The target is a PPOX class F420-dependent oxidoreductase from Catellatospora.

Target sequence: MPTVADLEFGNYLLVTTFRKDGRAVPTPVWAVRDGADIYVWTVTDSGKVKRLRRSSKVTISDCDVRGKVTGPTIPARARLLGPDETAAVRHLLIKKYGLLGRLTLWGSRIRRGLDGTIGVRITDPAA

Starting minibinder: MKNLSPEQEIKIGKAIDEAESEEELKKALNDNGVVLFIKDGNSSDPKPFSLDDMEHAEFPAPEKTNDPNEQRGTIYDPKKKKTKTLILRRKKQ

Computed backbone of the complex, before any changes:
Amino acid sequence: MPTVADLEFGNYLLVTTFRKDGRAVPTPVWAVRDGADIYVWTVTDSGKVKRLRRSSKVTISDCDVRGKVTGPTIPARARLLGPDETAAVRHLLIKKYGLLGRLTLWGSRIRRGLDGTIGVRITDPAA
Amino acid sequence: MKNLSPEQEIKIGKAIDEAESEEELKKALNDNGVVLFIKDGNSSDPKPFSLDDMEHAEFPAPEKTNDPNEQRGTIYDPKKKKTKTLILRRKKQ
Repeated sequence: MPTVADLEFGNYLLVTTFRKDGRAVPTPVWAVRDGADIYVWTVTDSGKVKRLRRSSKVTISDCDVRGKVTGPTIPARARLLGPDETAAVRHLLIKKYGLLGRLTLWGSRIRRGLDGTIGVRITDPAA
Repeated sequence: MKNLSPEQEIKIGKAIDEAESEEELKKALNDNGVVLFIKDGNSSDPKPFSLDDMEHAEFPAPEKTNDPNEQRGTIYDPKKKKTKTLILRRKKQ
């Protein structure tokens, strides 16, 4: 079973957050690796972010655009990022996704403003 | 899109980042020799891009294409369980 540092994934990561009653809520998201960590970009006003404010516990796996799992599912910890770190995540996404990335980020900025989206740092669970 | 040079891609990227409206985006892309379309689900007929078409869909998945003058991304709306295709296409010379 790989760690977060070793997990291979393509265009999407299936990030599973948990409701207060323990029910799993999987969401496919854009993700990019930077060193040992994986970074995710998502809508600030979303159920997944609300759940992450309560608990940093997640699972992650490689998936397709529809969220079909295409690799191992591993435990991880997810931390919401501030504005400066979120801006760095947008740069990483542009490098990974090119013009499609720029267009998506542009559309999100026009619709929501920059504060309408937030980066997430995904690390291995605490030892 | 294999027919864009690195210099063209940088210029197009800057133009996208600077656009403050759909109209500005479309003009900037057109001035740089590209046009943006959207295709609904299984429809065979692309239509001009509208920001409203992306209201509930994010995260385009890059698609393989045989046409070196275009780039495509699949957008999936999980609530409606429908896809759209974002198409960036080079204008004919």

All structures and binding effects described here are computed predictions, and none has been measured.

## Mutant 1

What does Q71L do in the binder's second strand?

Result: It is predicted to be helpful, and this mutant becomes the reference. The binder's Gln71 rests against target Leu100, whereas Leu71 reaches both Leu99 and Leu100. A nonpolar side chain probably suits these two leucines better than a polar amide.

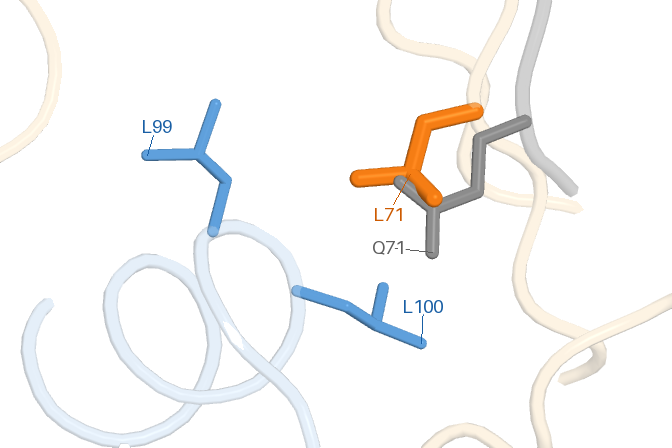
Q71L beside target Leu99 and Leu100, with the old side chain gray, the new one orange and target residues blue. These views use one predicted model apiece and draw its polar contacts as dashes; only those that persist from model to model count as bonds in the text.

## Mutant 2

Does A57S, in a binder loop, make a difference?

Result: The change is predicted to be harmless, leaving the reference in place. Neither alanine nor serine keeps steady contact with the target, so the added hydroxyl has no evident partner there.

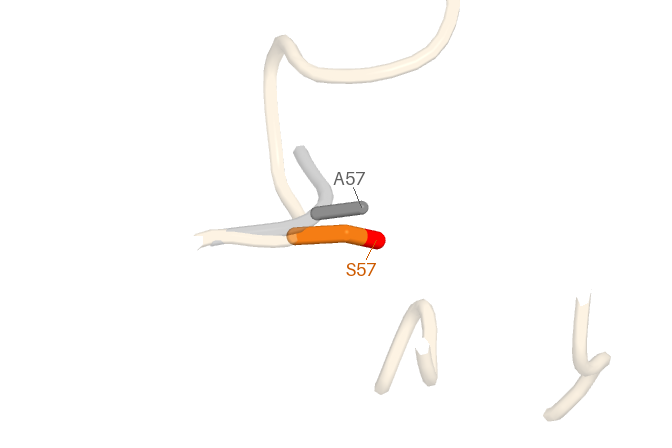
A57S, with no target residue near enough to be drawn.

## Mutant 3

What happens when F59Y in that loop joins Y76Q in the second strand?

Result: Together they are predicted to be neutral, and the reference stands. Binder Tyr59 keeps the phenylalanine's contacts with target Tyr12, Trp30 and Trp41, adding a hydrogen bond to the Trp41 backbone. Binder Gln76 lies against target Val65 and Arg66, as the tyrosine does. An extra hydrogen bond need not bring a net gain.

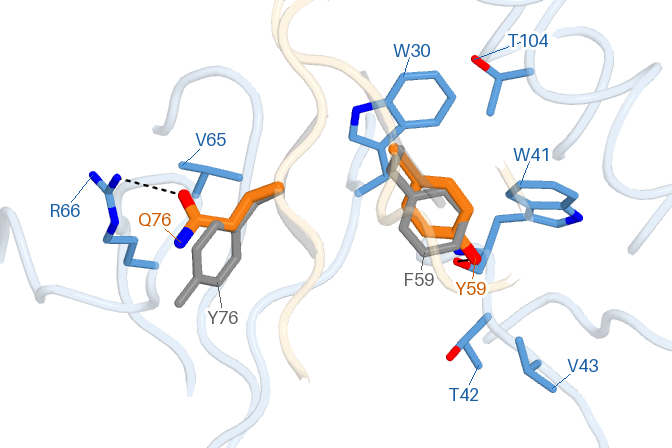
F59Y and Y76Q, with target residues including Trp30, Trp41, Val65 and Arg66.

## Mutant 4

How does shortening an acidic loop residue with E58D turn out?

Result: The shorter residue is predicted to be harmless, but is not adopted. Both glutamate and aspartate form a salt bridge with target Arg112, suggesting that either length delivers the charge.

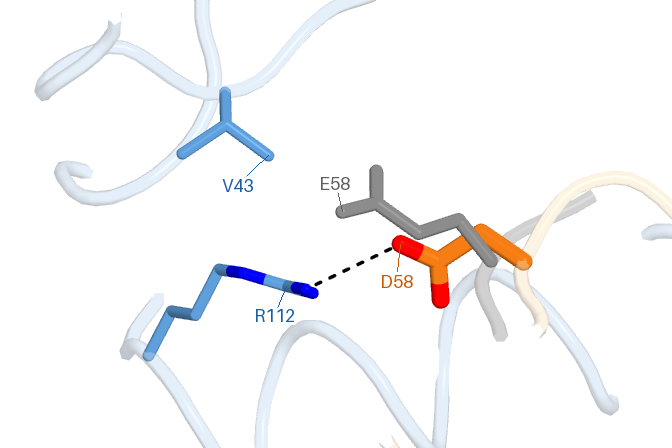
E58D near target Val43 and Arg112.

## Mutant 5

What about E9Y and L25V, in the binder's first and second helices?

Result: This pair is predicted to be harmful and is dropped. Binder Tyr9 touches target Leu99 just as the glutamate does. Leu25 of the binder spans target Leu103 and Trp106, but the shorter valine reaches only Trp106, and binder Leu71 also loses target Leu99. Thinner nonpolar packing may be the cost, though neither change is tested alone.

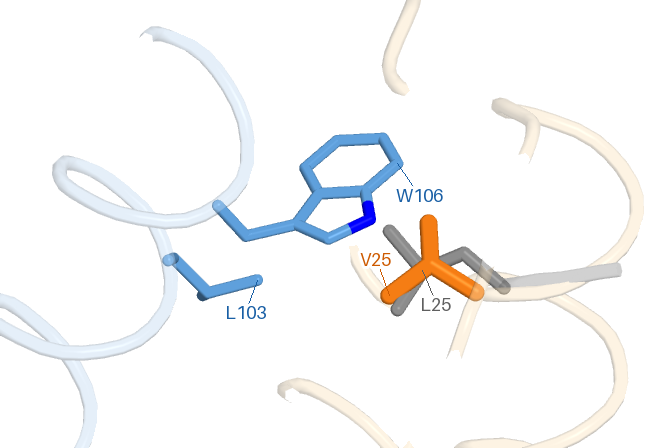
L25V beside target Leu103 and Trp106.

## Mutant 6

How does the binder respond to G13S in the first helix with P60V in the loop?

Result: The combination is predicted to be helpful, making this the new reference. Binder Gly13 only grazes the target, while Ser13 packs against target Arg102 and hydrogen-bonds to it. Binder Val60 keeps the proline's backbone hydrogen bond to target Trp30 and its packing with Trp30 and Leu100, but not Thr104.

Elsewhere, backbone hydrogen bonds to target Trp106 and Arg112 appear, and those to Tyr12 disappear. The serine's new bond or a resettled loop could explain the gain.

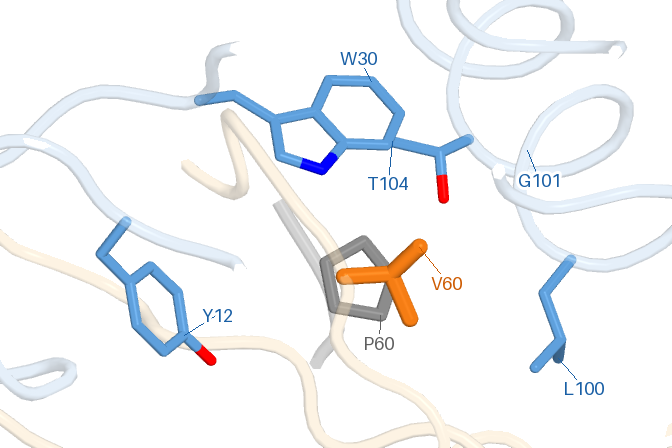
P60V among target Tyr12, Trp30, Leu100 and Thr104.

## Mutant 7

What follows from L25Y in the second helix plus E55D in the loop?

Result: The mutant is predicted to be very harmful, so the reference stays. Binder Tyr25 retains the leucine's contacts with target Leu103 and Trp106, but binder Phe49 loses Trp106. Binder Asp55 trades the glutamate's packing on target Arg111 for a salt bridge, and binder Asp52 gains one too. The bulky tyrosine may disturb the packing around Trp106, although the blame cannot be assigned to either change.

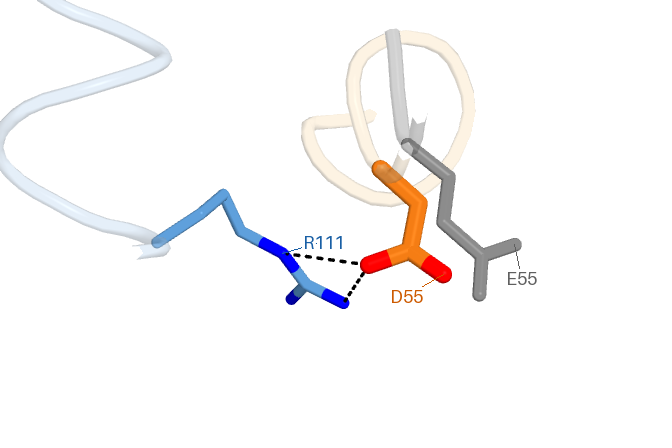
E55D beside target Arg111.

## Mutant 8

What does one more carbon do in the loop change V60I?

Result: It is predicted to be harmless, and valine is kept. Binder Ile60 preserves the contacts with target Trp30 and Leu100 and also reaches Thr104. The site seems to accept either branched side chain.

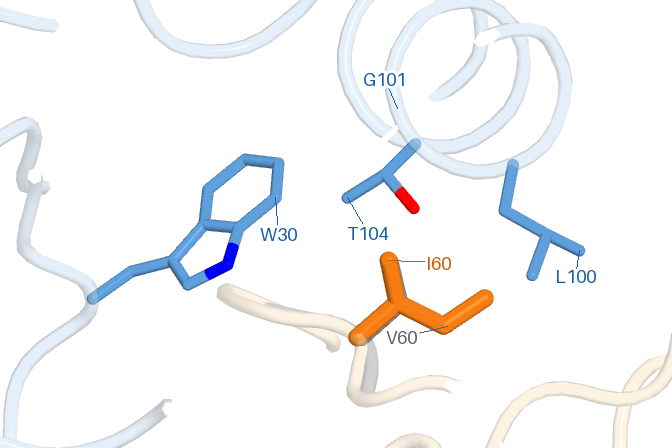
V60I among target Trp30, Leu100 and Thr104.

## Mutant 9

How do two loop changes, A19W and F59I, fare together?

Result: They are predicted to be harmful and are not carried forward. Binder Ala19 packs against target Trp106 and makes backbone hydrogen bonds to Trp106 and Arg109; tryptophan keeps only the bond to Trp106. Binder Ile59 still meets target Tyr12 and Trp30, and adds Val29. The losses point toward position 19 preferring a small residue, without isolating it.

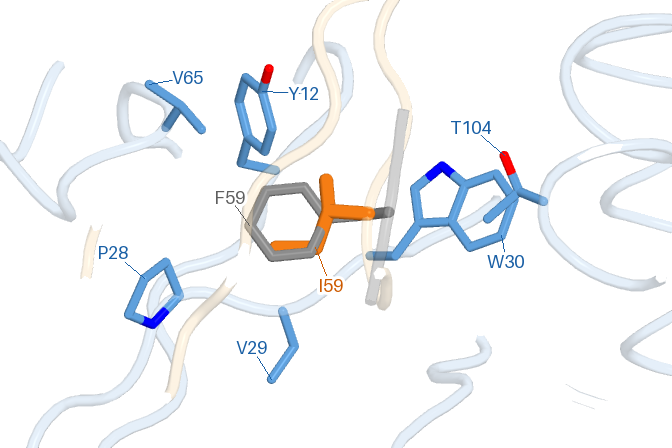
F59I with target Tyr12, Val29 and Trp30.

## Mutant 10

What if L25M and F59M put methionine in both the second helix and the loop?

Result: The double change is predicted to be neutral, and the reference holds. Binder Met25 covers target Leu103 and Trp106 as leucine does, while binder Met59 keeps target Tyr12 and Trp30 and adds Val29. Backbone hydrogen bonds to target Trp106 and Arg112 are lost elsewhere. Position 59 apparently can manage without an aromatic ring.

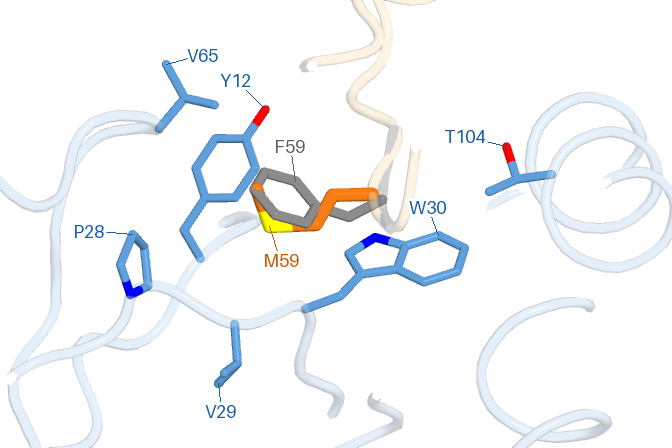
F59M with target Tyr12, Val29 and Trp30.

## Mutant 11

What comes of pairing A57S with F59H in the loop?

Result: The two are predicted to be helpful, and both enter the reference. Like the alanine, binder Ser57 merely brushes target Arg112. Binder His59 sits against target Tyr12 and Trp30 as phenylalanine does, and binder Asp52 gains a salt bridge to target Arg111.

A57S alone is neutral in an earlier background, which hints that the smaller, more polar ring matters. The contacts do not settle this, since the same salt bridge appears in mutants that fare worse.

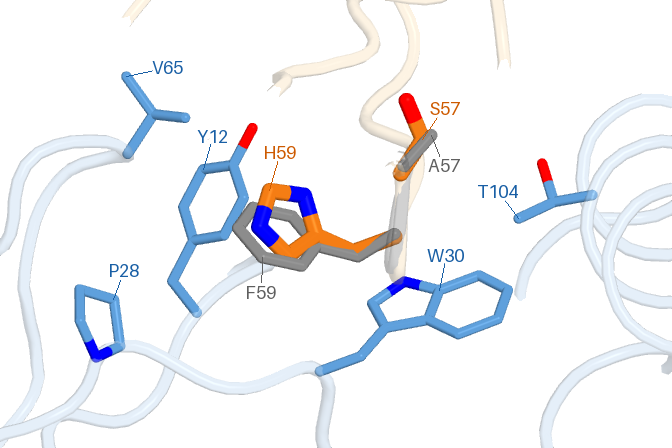
F59H and A57S, with target residues including Tyr12 and Trp30.

## Mutant 12

What is the effect of removing two loop charges with E20L and E55Q?

Result: Their removal is predicted to be harmless, though it is not retained. Binder Leu20 gives up the glutamate's salt bridge to target Arg109 and only skims Ile110. Binder Gln55 loses the salt bridge to target Arg111 but still packs there, with a backbone hydrogen bond. These bridges seem dispensable, perhaps because water competes for the charges.

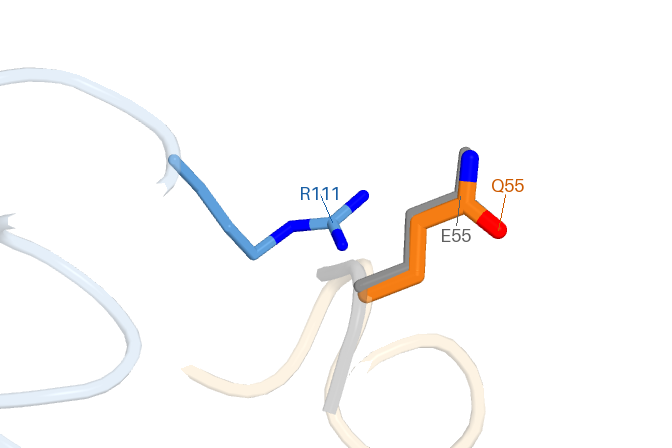
E55Q beside target Arg111.

## Mutant 13

Does K91I, near the binder's C terminus, matter?

Result: It is predicted to be neutral, so lysine remains. Neither side chain has a lasting contact with the target, which probably explains the indifference.

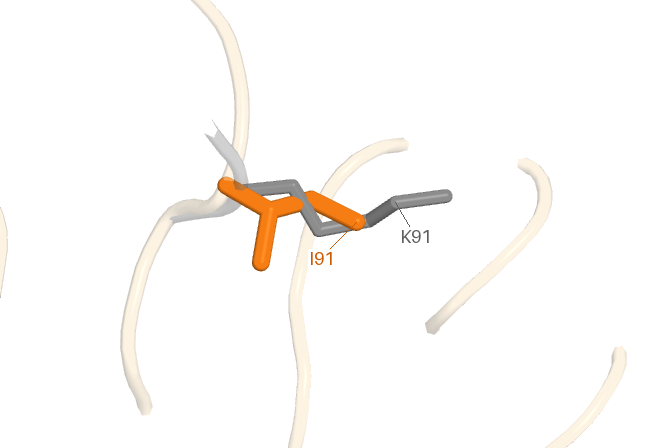
K91I, with no target residue within drawing range.

## Mutant 14

What do A61V in the loop and Y76L in the second strand do?

Result: Jointly they are predicted to be harmful, and both are discarded. Binder Val61 touches target Asn11 and Tyr12, as alanine does. Binder Leu76 keeps the tyrosine's contact with target Val65 but loses Arg66, and binder Leu71 slips off target Leu99. Glutamine at 76 keeps Arg66 in a neutral mutant, so that contact may matter, although crowding by the valine is also possible.

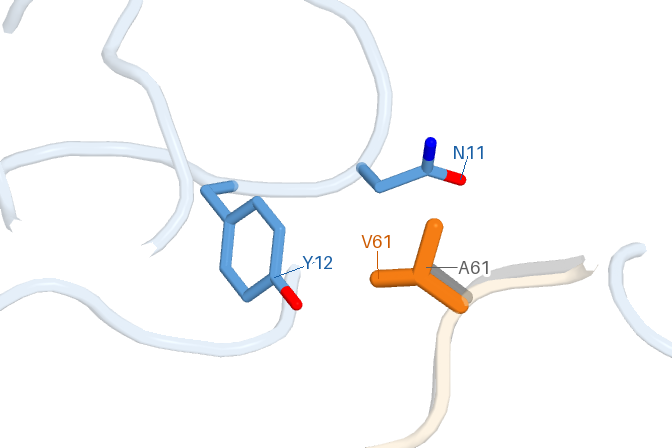
A61V beside target Asn11 and Tyr12.

## Mutant 15

How does L25M behave on its own?

Result: This change is predicted to be harmless, and the reference keeps leucine. Methionine again spans target Leu103 and Trp106, though binder Ile16 loses its backbone hydrogen bond to Trp106. A flexible nonpolar chain of similar size appears to fill the same role.

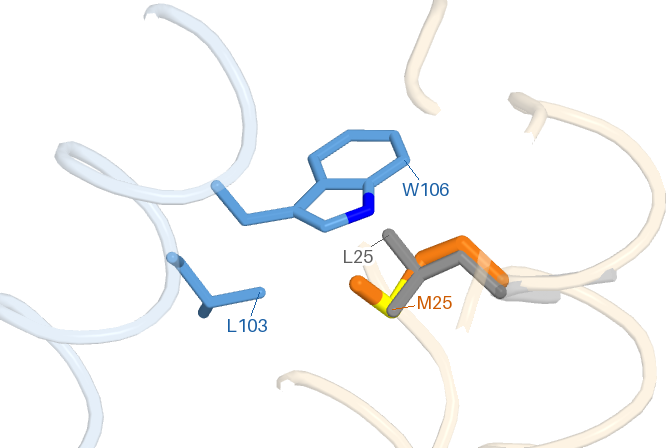
L25M beside target Leu103 and Trp106.

## Mutant 16

What about L36F in the first strand with M54R in the loop?

Result: The pairing is predicted to be harmful and is set aside. Binder Phe36 meets target Leu103 as leucine does, and binder Arg54 adds a hydrogen bond to the methionine's contact with target Thr104. However, binder Phe49 loses target Trp106, and both salt bridges to target Arg111 vanish. Added bulk, or a positive charge near the target's arginines, could be responsible.

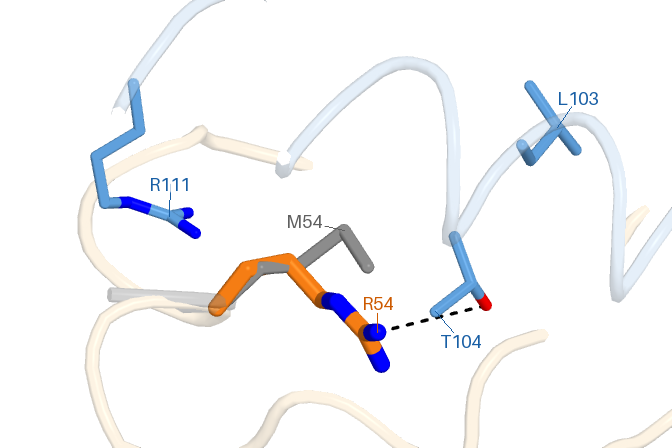
M54R with target Leu103, Thr104 and Arg111.

## Mutant 17

What happens when F49L replaces a loop ring with leucine?

Result: The swap is predicted to be harmful, so phenylalanine stays. Binder Phe49 packs against target Trp106, whereas leucine makes no steady target contact. Binder Leu51 and Met54 also lose target Ile110 and Thr104, respectively. The ring probably both reaches the tryptophan and supports the surrounding loop.

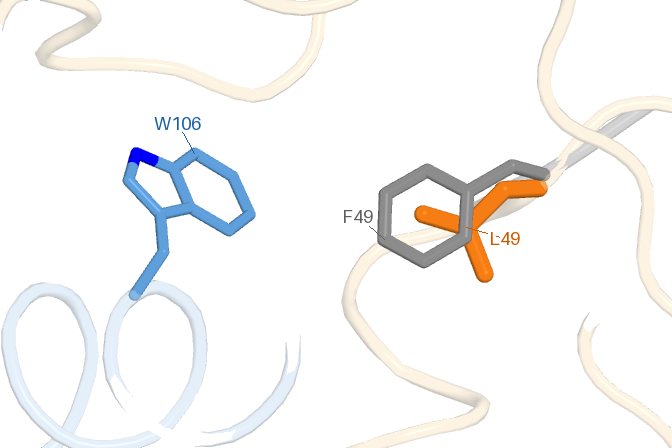
F49L near target Trp106.

## What this target wants

The best design is mutant 11, which carries G13S, A57S, F59H, P60V and Q71L and is predicted to be far better than the start.

Its sequence: MKNLSPEQEIKISKAIDEAESEEELKKALNDNGVVLFIKDGNSSDPKPFSLDDMEHSEHVAPEKTNDPNELRGTIYDPKKKKTKTLILRRKKQ

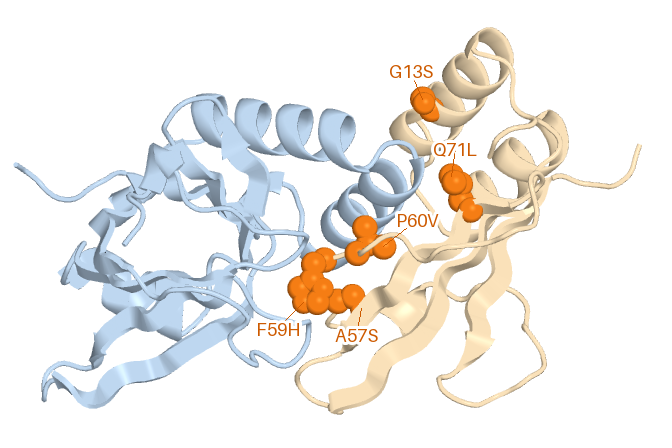
The final complex, with the target pale blue, the binder pale orange and the side chains that differ from the start as orange spheres.

The predictions favor nonpolar cover for the target's helical Leu99, Leu100, Leu103 and Trp106. Binder Ile12, Ile16, Leu36, Leu51, Leu86 and Leu88 contribute, but the clearest evidence supports leucine at 71, the ring of Phe49, and leucine or methionine at 25.

Around target Tyr12 and Trp30, they favor His59 (alongside Ser57), followed by valine or isoleucine at 60 and alanine at 61. Binder Ser13 and Asp17 give target Arg102 polar partners, and binder Tyr76 covers target Val65 and Arg66. Acidic binder residues complement the target's arginines, although the charges at 20 and 55 appear optional.

The predictions argue against shrinking Phe49 to leucine. More tentatively, because these changes come in pairs, they disfavor valine or tyrosine at 25, added bulk at 19, 36 or 61, arginine at 54 and leucine at 76.